# Shaping an antibody Fv against a bacterial cupin

The surface this antibody covers is made mostly of loops, with a little strand and helix at its margins. It mixes histidines and charged side chains with nonpolar patches of proline and leucine. It belongs to a bacterial cupin type-2 domain-containing protein, and the sequence shown may be just one domain of it.

Target sequence: MLWRRAGHSDDHRPRGRVKTFEAFRNLRPILLAEGLTARAVNGERITMALVDLEPHSKSPDHHHENEQLGFVVNGSIEFRVGTDTRVLHAGDSYVIPSHVPHQATAGAEGATVVDIFAPVRADWEKLERSDPAPGRWP

Starting design: VH: EVQLVESGGGLVQPGGSLKLSCAASGFTLSDYDMNWVRQAPGKGLEWVARIRNKSQGSDTYYADSVKDRFTISRDDSKNTAYLQMNNLKTEDTAVYYCARLDVNRGSSFDYWGQGTLVTVSS VL: QTVVTQEPSLTVSPGGTVTLTCGSSTGVITDLGQVNWVQQKPGQAPRGLIGSISTRVSGTPARFSGSLLGGKAALTLSGVQPEDEAEYYCLLWVAKNYVFGGGTKLTVL

Folding the sequences together gives this model.
């Protein structure tokens, strides 16, 4: 008789791990920086996150080993990637190669973006999370 | 060529008030956040207050130890930041530094003044 | 009520390499951490070295580098010079406050 894996179908691993299907509104947000919160879904190799930026908020200028792709869902963002700066609106996408410095500034109405990272953002697994609250989207 | 010069320190009795000035030259103050940081004799650095740049509404933030007693302000037309200190206590005795914070270049404390001494004693 | 923790003192030989660390009581420091490193020599005003974990302030020697290390911020000095003997503070922006660590006294022997 094979050992039954207790909780394998319903068992959750470290924070950021979700079921096959999940609504972002049910995820507990991570405070990434002042004015920046993320709701993250982790796969095996990829993190997908819905990131809310408060009006006029600025991400710190930063870089990481993860390649990052993303697009704007709502609002606007002035995005500097390397030496290139552009104002992005809903439907605009961006690619941030590994280790390229970048910085984002949300417009007057704030912004919501989807960010996709490979490899996964394992550093996010131990961050404090708050209770679910309405995001900027949907 | 960037310089920050603090002034207005001195000896004051407990319960008294002082206003410190941070005169900036070599840059446009309104583009930067300004901070006050203090150092009690023989002690480490302690952050006191921050005022945001003009484009971020010049919002202010305070350490809990000084909240409701100290007020940071800026006069961008005079290129000067200020710290109004009321109801001073002996534990406020320190050298007070002003420091520029460049939020567009790594949120770095890139320039510091020489400091002004505030002594609060009977 | 955040506490920022640094080694109280470290010693390094001239030409050597040393790493200073900076930890937060509120949890792991990420690449979005607003971490600064500040140098202070005896009797002198502080001098900014690094912002946003790894961005050198103008005039910071290349031997100073900032990074993340095991959930902490780290300042690495490679090829240490006698003039690097100083106290090094890290500070974090958290909960609408900058919080300084206690400082690391670096002795160059």

All structures and binding outcomes here are computed predictions, with no affinity measurements behind them. The binder's heavy and light variable domains are called VH and VL, and numbering runs sequentially along each chain instead of following an antibody scheme. Each candidate makes one substitution in the working design, the best so far, and is compared with it.

## 1. VL leucine 32 to isoleucine

VL Leu32, in CDR-L1, rests against the target's Leu32, Pro60 and His62. Does a candidate with isoleucine here bind less or more avidly than the working design?

Less avidly, by prediction, so leucine stays. No reliable bound arrangement emerges, which leaves the new contacts unknown. The two side chains are equal in size, so isoleucine's branch next to the backbone may be what fits poorly.

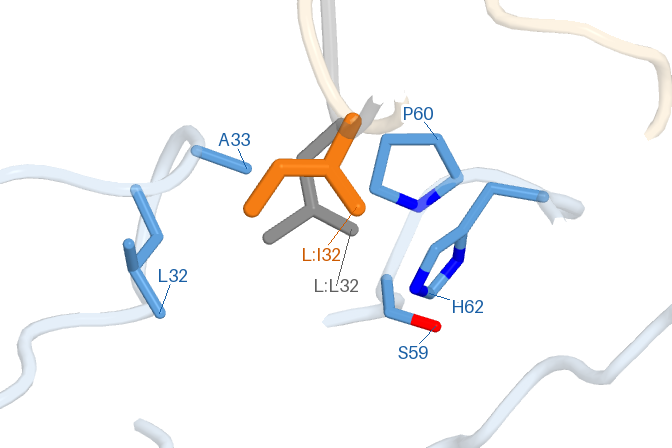
VL leucine 32 to isoleucine, with the old side chain gray, the new one orange, and target residues including Leu32, Pro60 and His62 blue. The close-ups each come from a single predicted structure, whose polar contacts are dashed; the text goes by what most predictions agree on, which may be fewer bonds.

## 2. VL aspartate 31 to tyrosine

VL Asp31, also in CDR-L1, touches target His62 and His64 and forms a salt bridge with target Arg121, close to the like charge of target Asp123. Does tyrosine reduce the binder's hold?

Yes, the predicted hold is reduced, and aspartate remains. The complex is too uncertain to read, but tyrosine removes the charge that pairs with the arginine and adds a bulky ring. Either could plausibly hurt.

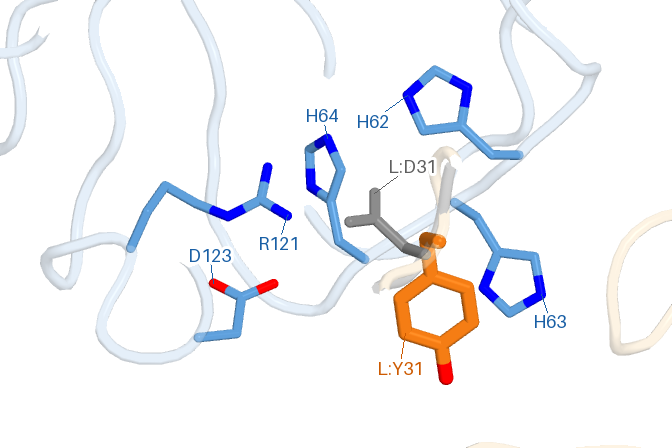
VL aspartate 31 to tyrosine, laid onto the earlier design's pose beside target His62, His64, Arg121 and Asp123.

## 3. VL valine 28 to asparagine

VL Val28, in CDR-L1, lies against target Lys126 in a helix. Is asparagine an upgrade?

No, it is a predicted downgrade, and valine is kept. The candidate cannot be placed on the target with confidence. Lysine has a long hydrocarbon stem beneath its charged tip, which probably suits valine better than a polar amide.

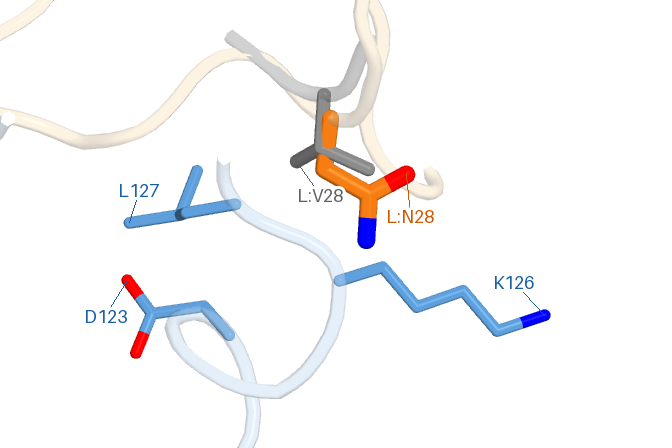
VL valine 28 to asparagine, near target Asp123, Lys126 and Leu127.

## 4. VL glutamine 34 to asparagine

VL Gln34, in CDR-L1, leans on target Pro60. With asparagine in its place, does the Fv bind less or more avidly?

More avidly, according to the prediction, and VL Asn34 enters the working design. It leaves the proline and only grazes target Glu34. Elsewhere, VH Asn104 settles against target Lys58 and VL Thr30 against target Asp123, while VL Trp93 loses its hydrogen bond to target Glu34. The shorter amide may let neighbouring loops seat better, although its own contacts do not explain the gain.

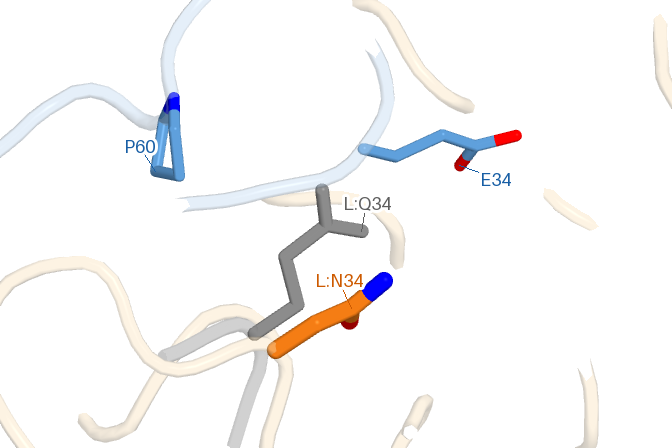
VL glutamine 34 to asparagine, with target Glu34 and Pro60.

## 5. VH glutamine 56 to leucine

VH Gln56, in CDR-H2, touches target His56 and makes a hydrogen bond to its backbone. Does leucine loosen the hold?

Yes, the computed hold is looser, so glutamine stays. There is no trustworthy pose to inspect. Leucine cannot make the hydrogen bond, and it may offer the histidine too little in exchange.

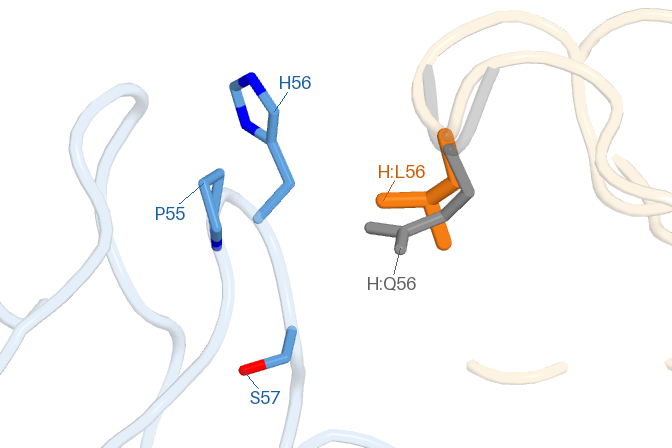
VH glutamine 56 to leucine, overlaid on the earlier design's pose beside target Pro55, His56 and Ser57.

## 6. VH arginine 52 to glycine

VH Arg52, in CDR-H2, forms a salt bridge with target Glu34. Is glycine an upgrade?

No, the prediction is a large downgrade, and arginine is retained. The binder's placement becomes uncertain. Losing the charge pair is the likeliest cause, and glycine may also make the loop floppier.

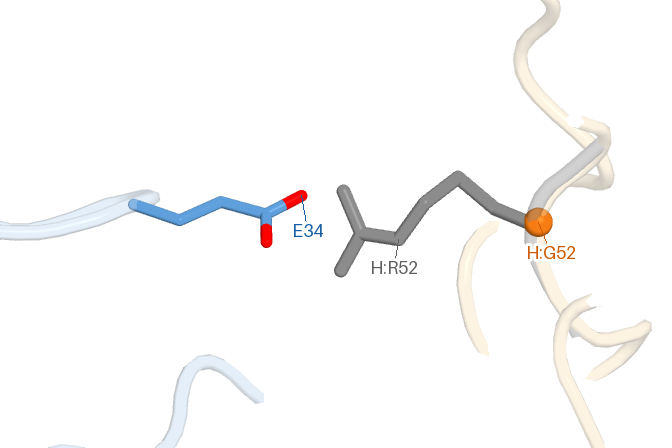
VH arginine 52 to glycine, laid onto the earlier design's pose next to target Glu34.

## 7. VL aspartate 31 to glutamate

VL Asp31 still sits against target His62 and His64, paired with target Arg121 and near target Asp123. Does the glutamate candidate bind less or more avidly?

It is expected to bind less avidly and is set aside. Its contacts cannot be assigned reliably. Glutamate keeps the charge but adds a methylene group, which suggests that reach matters here as well as charge.

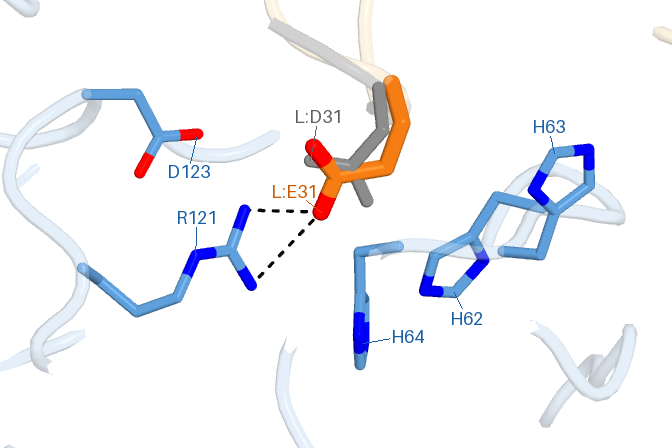
VL aspartate 31 to glutamate, among target His62, His64, Arg121 and Asp123.

## 8. VH serine 107 to phenylalanine

VH Ser107, in CDR-H3, makes no consistent contact with the target. Does phenylalanine reduce how well the binder holds on?

No, the predicted hold becomes far firmer, and VH Phe107 is carried forward. The ring lies against target Lys58 and Pro60, while VL Leu32 gives up its contact with that proline. A lysine stem and a proline ring both offer nonpolar surface, and phenylalanine probably fills space over them that serine leaves empty.

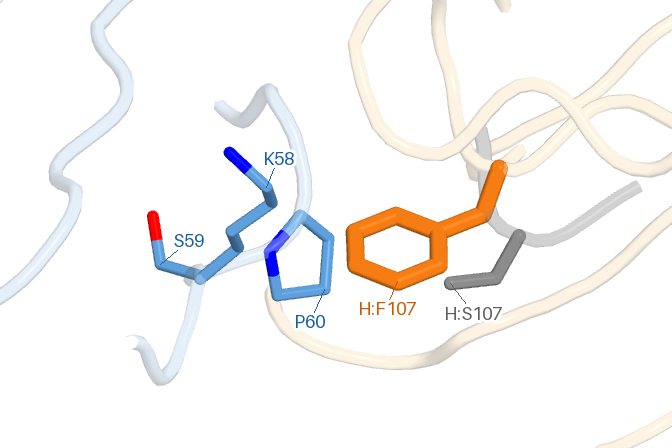
VH serine 107 to phenylalanine, beside target Lys58, Ser59 and Pro60.

## 9. VH serine 55 to isoleucine

VH Ser55, in CDR-H2, just brushes target His56. Is isoleucine an upgrade?

Yes, it is a computed upgrade, and VH Ile55 joins the working design. The glancing touch becomes close contact with the same histidine. The larger, nonpolar side chain likely covers more of that residue than serine can.

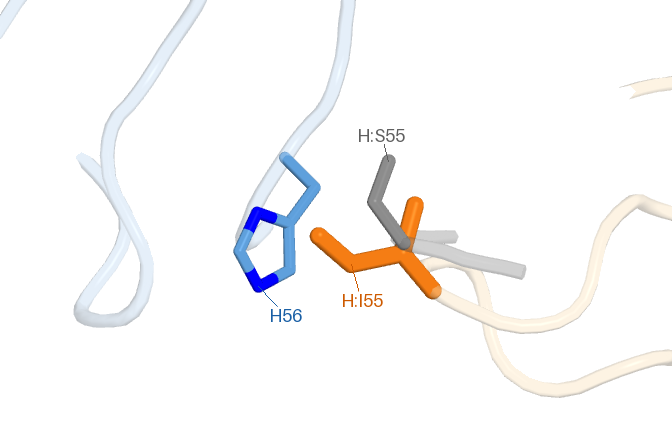
VH serine 55 to isoleucine, next to target His56.

## 10. VH arginine 52 to tyrosine

In the updated working design, VH Arg52 keeps its salt bridge to target Glu34. Does tyrosine make binding less or more avid?

Far less avid, the prediction says, so arginine stays. No dependable complex emerges. Tyrosine is large and can donate a hydrogen bond, but these properties apparently cannot stand in for a positive charge facing the glutamate.

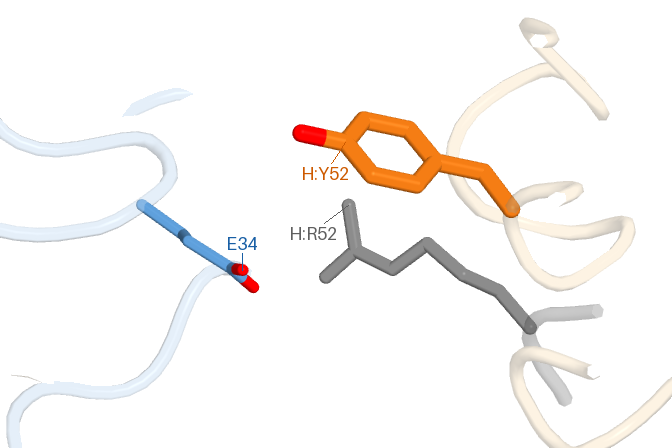
VH arginine 52 to tyrosine, with target Glu34.

## 11. VH phenylalanine 107 to leucine

VH Phe107 covers target Lys58 and Pro60. Does leucine weaken the hold?

Yes, the modelled hold is weaker, and phenylalanine is kept. Leucine maintains no regular contact with the target. Being hydrophobic seems insufficient here, and the ring's reach and broad face are probably what span the gap.

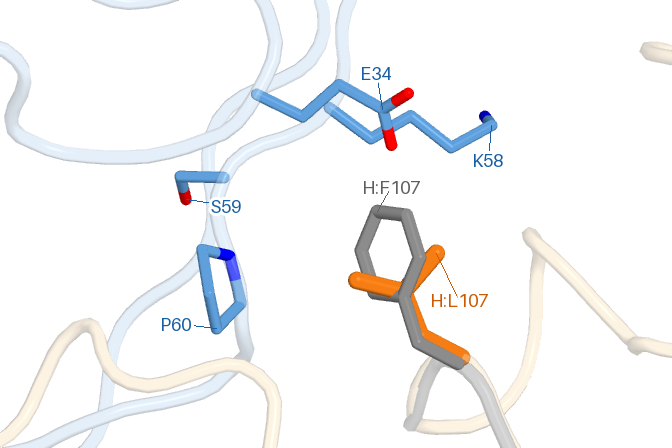
VH phenylalanine 107 to leucine, near target Glu34, Lys58 and Pro60.

## 12. VL aspartate 31 to glutamate in a new setting

VL Asp31 retains its contacts with target His62, His64 and Arg121. Now that the working design carries VH Phe107 and VH Ile55, is glutamate an upgrade?

No, it is again a predicted downgrade, and aspartate stays. This time the contacts can be read: glutamate touches both histidines, pairs with the arginine and lies near target Asp123, just as aspartate does. They therefore do not explain the loss. The longer side chain may have to adopt a less comfortable shape to meet the same partners.

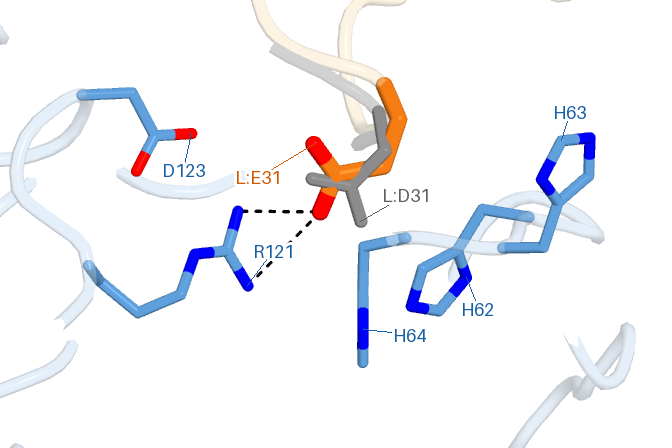
VL aspartate 31 to glutamate, beside target His62, His64, Arg121 and Asp123.

## 13. VH arginine 52 to threonine

VH Arg52 reaches from CDR-H2 to pair with target Glu34. Does a threonine candidate bind less or more avidly?

Much less avidly, as computed, and the working design is unchanged. Where the candidate would sit is unclear. Threonine is polar but short and neutral, so it presumably supplies neither the reach nor the charge for that pairing.

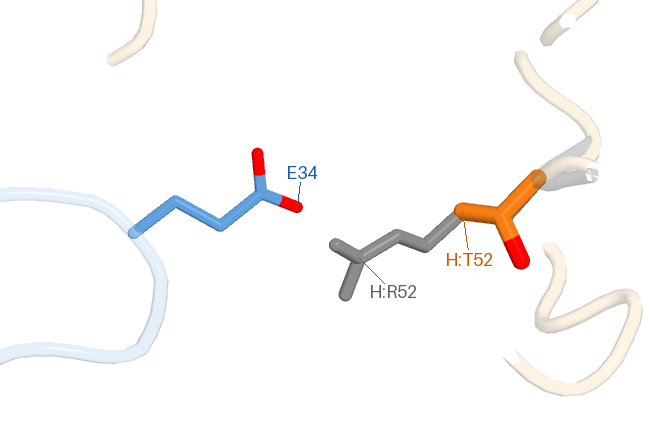
VH arginine 52 to threonine, superimposed on the earlier design's pose with target Glu34.

## 14. VL aspartate 31 to leucine

VL Asp31 nestles against target His62 and His64, with the opposite charge of target Arg121 and the like charge of target Asp123 nearby. Does leucine reduce the hold?

Yes, the predicted hold is greatly reduced, and aspartate remains. The pose is too doubtful to show contacts. Leucine puts hydrocarbon in a polar, charged neighbourhood, and losing the salt bridge probably outweighs any relief from repulsion.

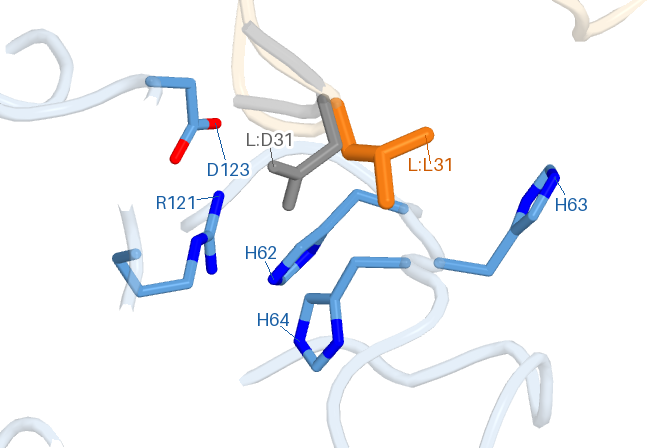
VL aspartate 31 to leucine, laid onto the earlier design's pose among target His62, His64, Arg121 and Asp123.

## 15. VH glutamine 56 to phenylalanine

VH Gln56 makes a hydrogen bond to the backbone of target His56. Is phenylalanine an upgrade?

No, the prediction makes it more of a sidegrade, so glutamine stays. The ring rests on the histidine in place of the hydrogen bond. Meanwhile VL Leu32 regains target Pro60, and VH Val103 loses touch with target Lys58. These changes seem to balance, and an aromatic ring may compensate for the missing bond better than leucine does in the earlier setting.

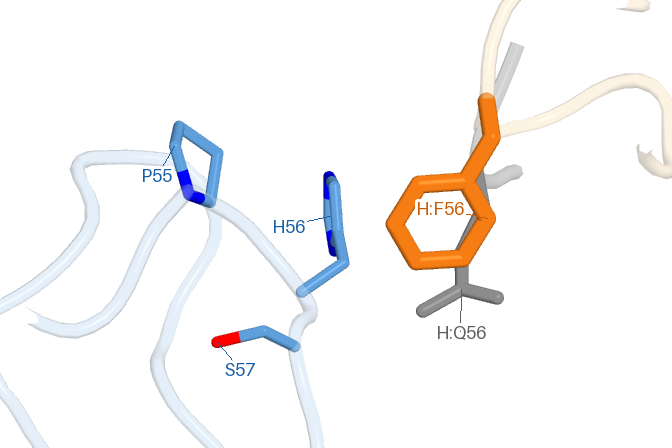
VH glutamine 56 to phenylalanine, with target Pro55, His56 and Ser57.

## 16. VH phenylalanine 107 to aspartate

VH Phe107 lies across target Pro60 and the positively charged target Lys58. With aspartate here, is binding less or more avid?

Far less avid, by prediction, and phenylalanine is retained. No convincing bound arrangement appears. An acid could in principle pair with the lysine, but the results with serine, leucine and aspartate together suggest that this spot rewards broad nonpolar coverage.

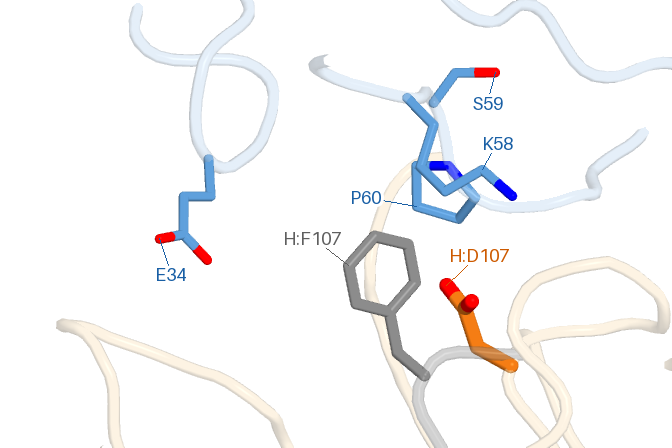
VH phenylalanine 107 to aspartate, near target Glu34, Lys58 and Pro60.

## 17. VL leucine 32 to tyrosine

VL Leu32 now touches the target's Leu32 and His62. Does tyrosine reduce the hold?

No, the predicted hold is about the same, and leucine stays. Tyrosine keeps those partners and also reaches target Ala33, Leu36, Pro60 and Trp124. VL Asp31 gains hydrogen bonding to target His62, partly through backbone, but VH Phe107 loses target Pro60. The two rings may compete for the proline, which could be why wider contact brings no clear gain.

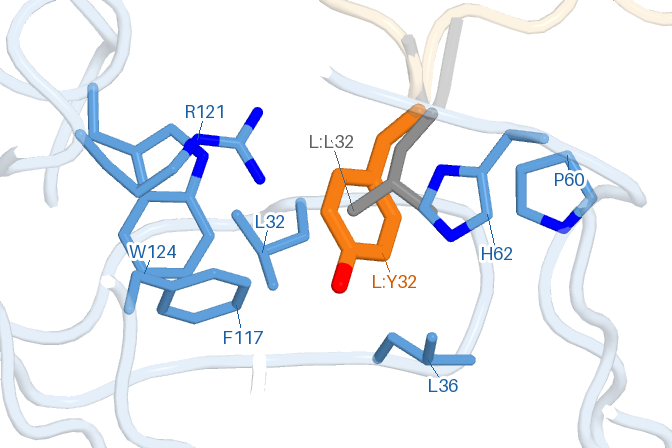
VL leucine 32 to tyrosine, among target residues including Leu32, Leu36, Pro60, His62 and Trp124.

## The resulting design and what the target favors

The best design overall is candidate 9, which combines VL glutamine 34 to asparagine, VH serine 107 to phenylalanine and VH serine 55 to isoleucine. It is predicted to bind far better than the starting design, with moderate confidence in the modelled interface.

Final design: VH: EVQLVESGGGLVQPGGSLKLSCAASGFTLSDYDMNWVRQAPGKGLEWVARIRNKIQGSDTYYADSVKDRFTISRDDSKNTAYLQMNNLKTEDTAVYYCARLDVNRGFSFDYWGQGTLVTVSS VL: QTVVTQEPSLTVSPGGTVTLTCGSSTGVITDLGNVNWVQQKPGQAPRGLIGSISTRVSGTPARFSGSLLGGKAALTLSGVQPEDEAEYYCLLWVAKNYVFGGGTKLTVL

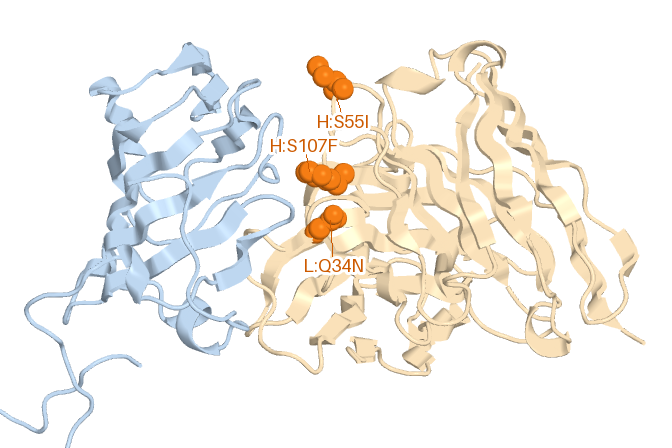
The whole final complex, with the target pale blue, the binder pale orange, and the side chains that differ from the start as orange spheres.

The predictions favor a binder anchored by charge pairs. VH position 52 calls for arginine facing target Glu34, a residue that in the final model also pairs with VH Arg50 and touches VL Trp93. VL position 31 calls for aspartate, a short acid that meets target Arg121 beside target His62 and His64.

Around these anchors, the predictions favor nonpolar side chains of suitable shape. Phenylalanine at VH 107, over target Lys58 and Pro60, gives the largest gain. Isoleucine at VH 55 suits target His56, and valine at VL 28 suits target Lys126. At VL 34, asparagine is preferred to glutamine, perhaps for indirect reasons. There is some latitude at VH 56, which accepts glutamine or phenylalanine, and at VL 32, which accepts leucine or tyrosine.

The predictions argue against neutral replacements at either anchor, a small or acidic residue at VH 107, asparagine at VL 28 and leucine at VH 56. Even conservative substitutions deserve caution: glutamate at VL 31, isoleucine at VL 32 and leucine at VH 107 all keep the general chemistry yet lower predicted binding, so this surface appears to select for length and shape as well.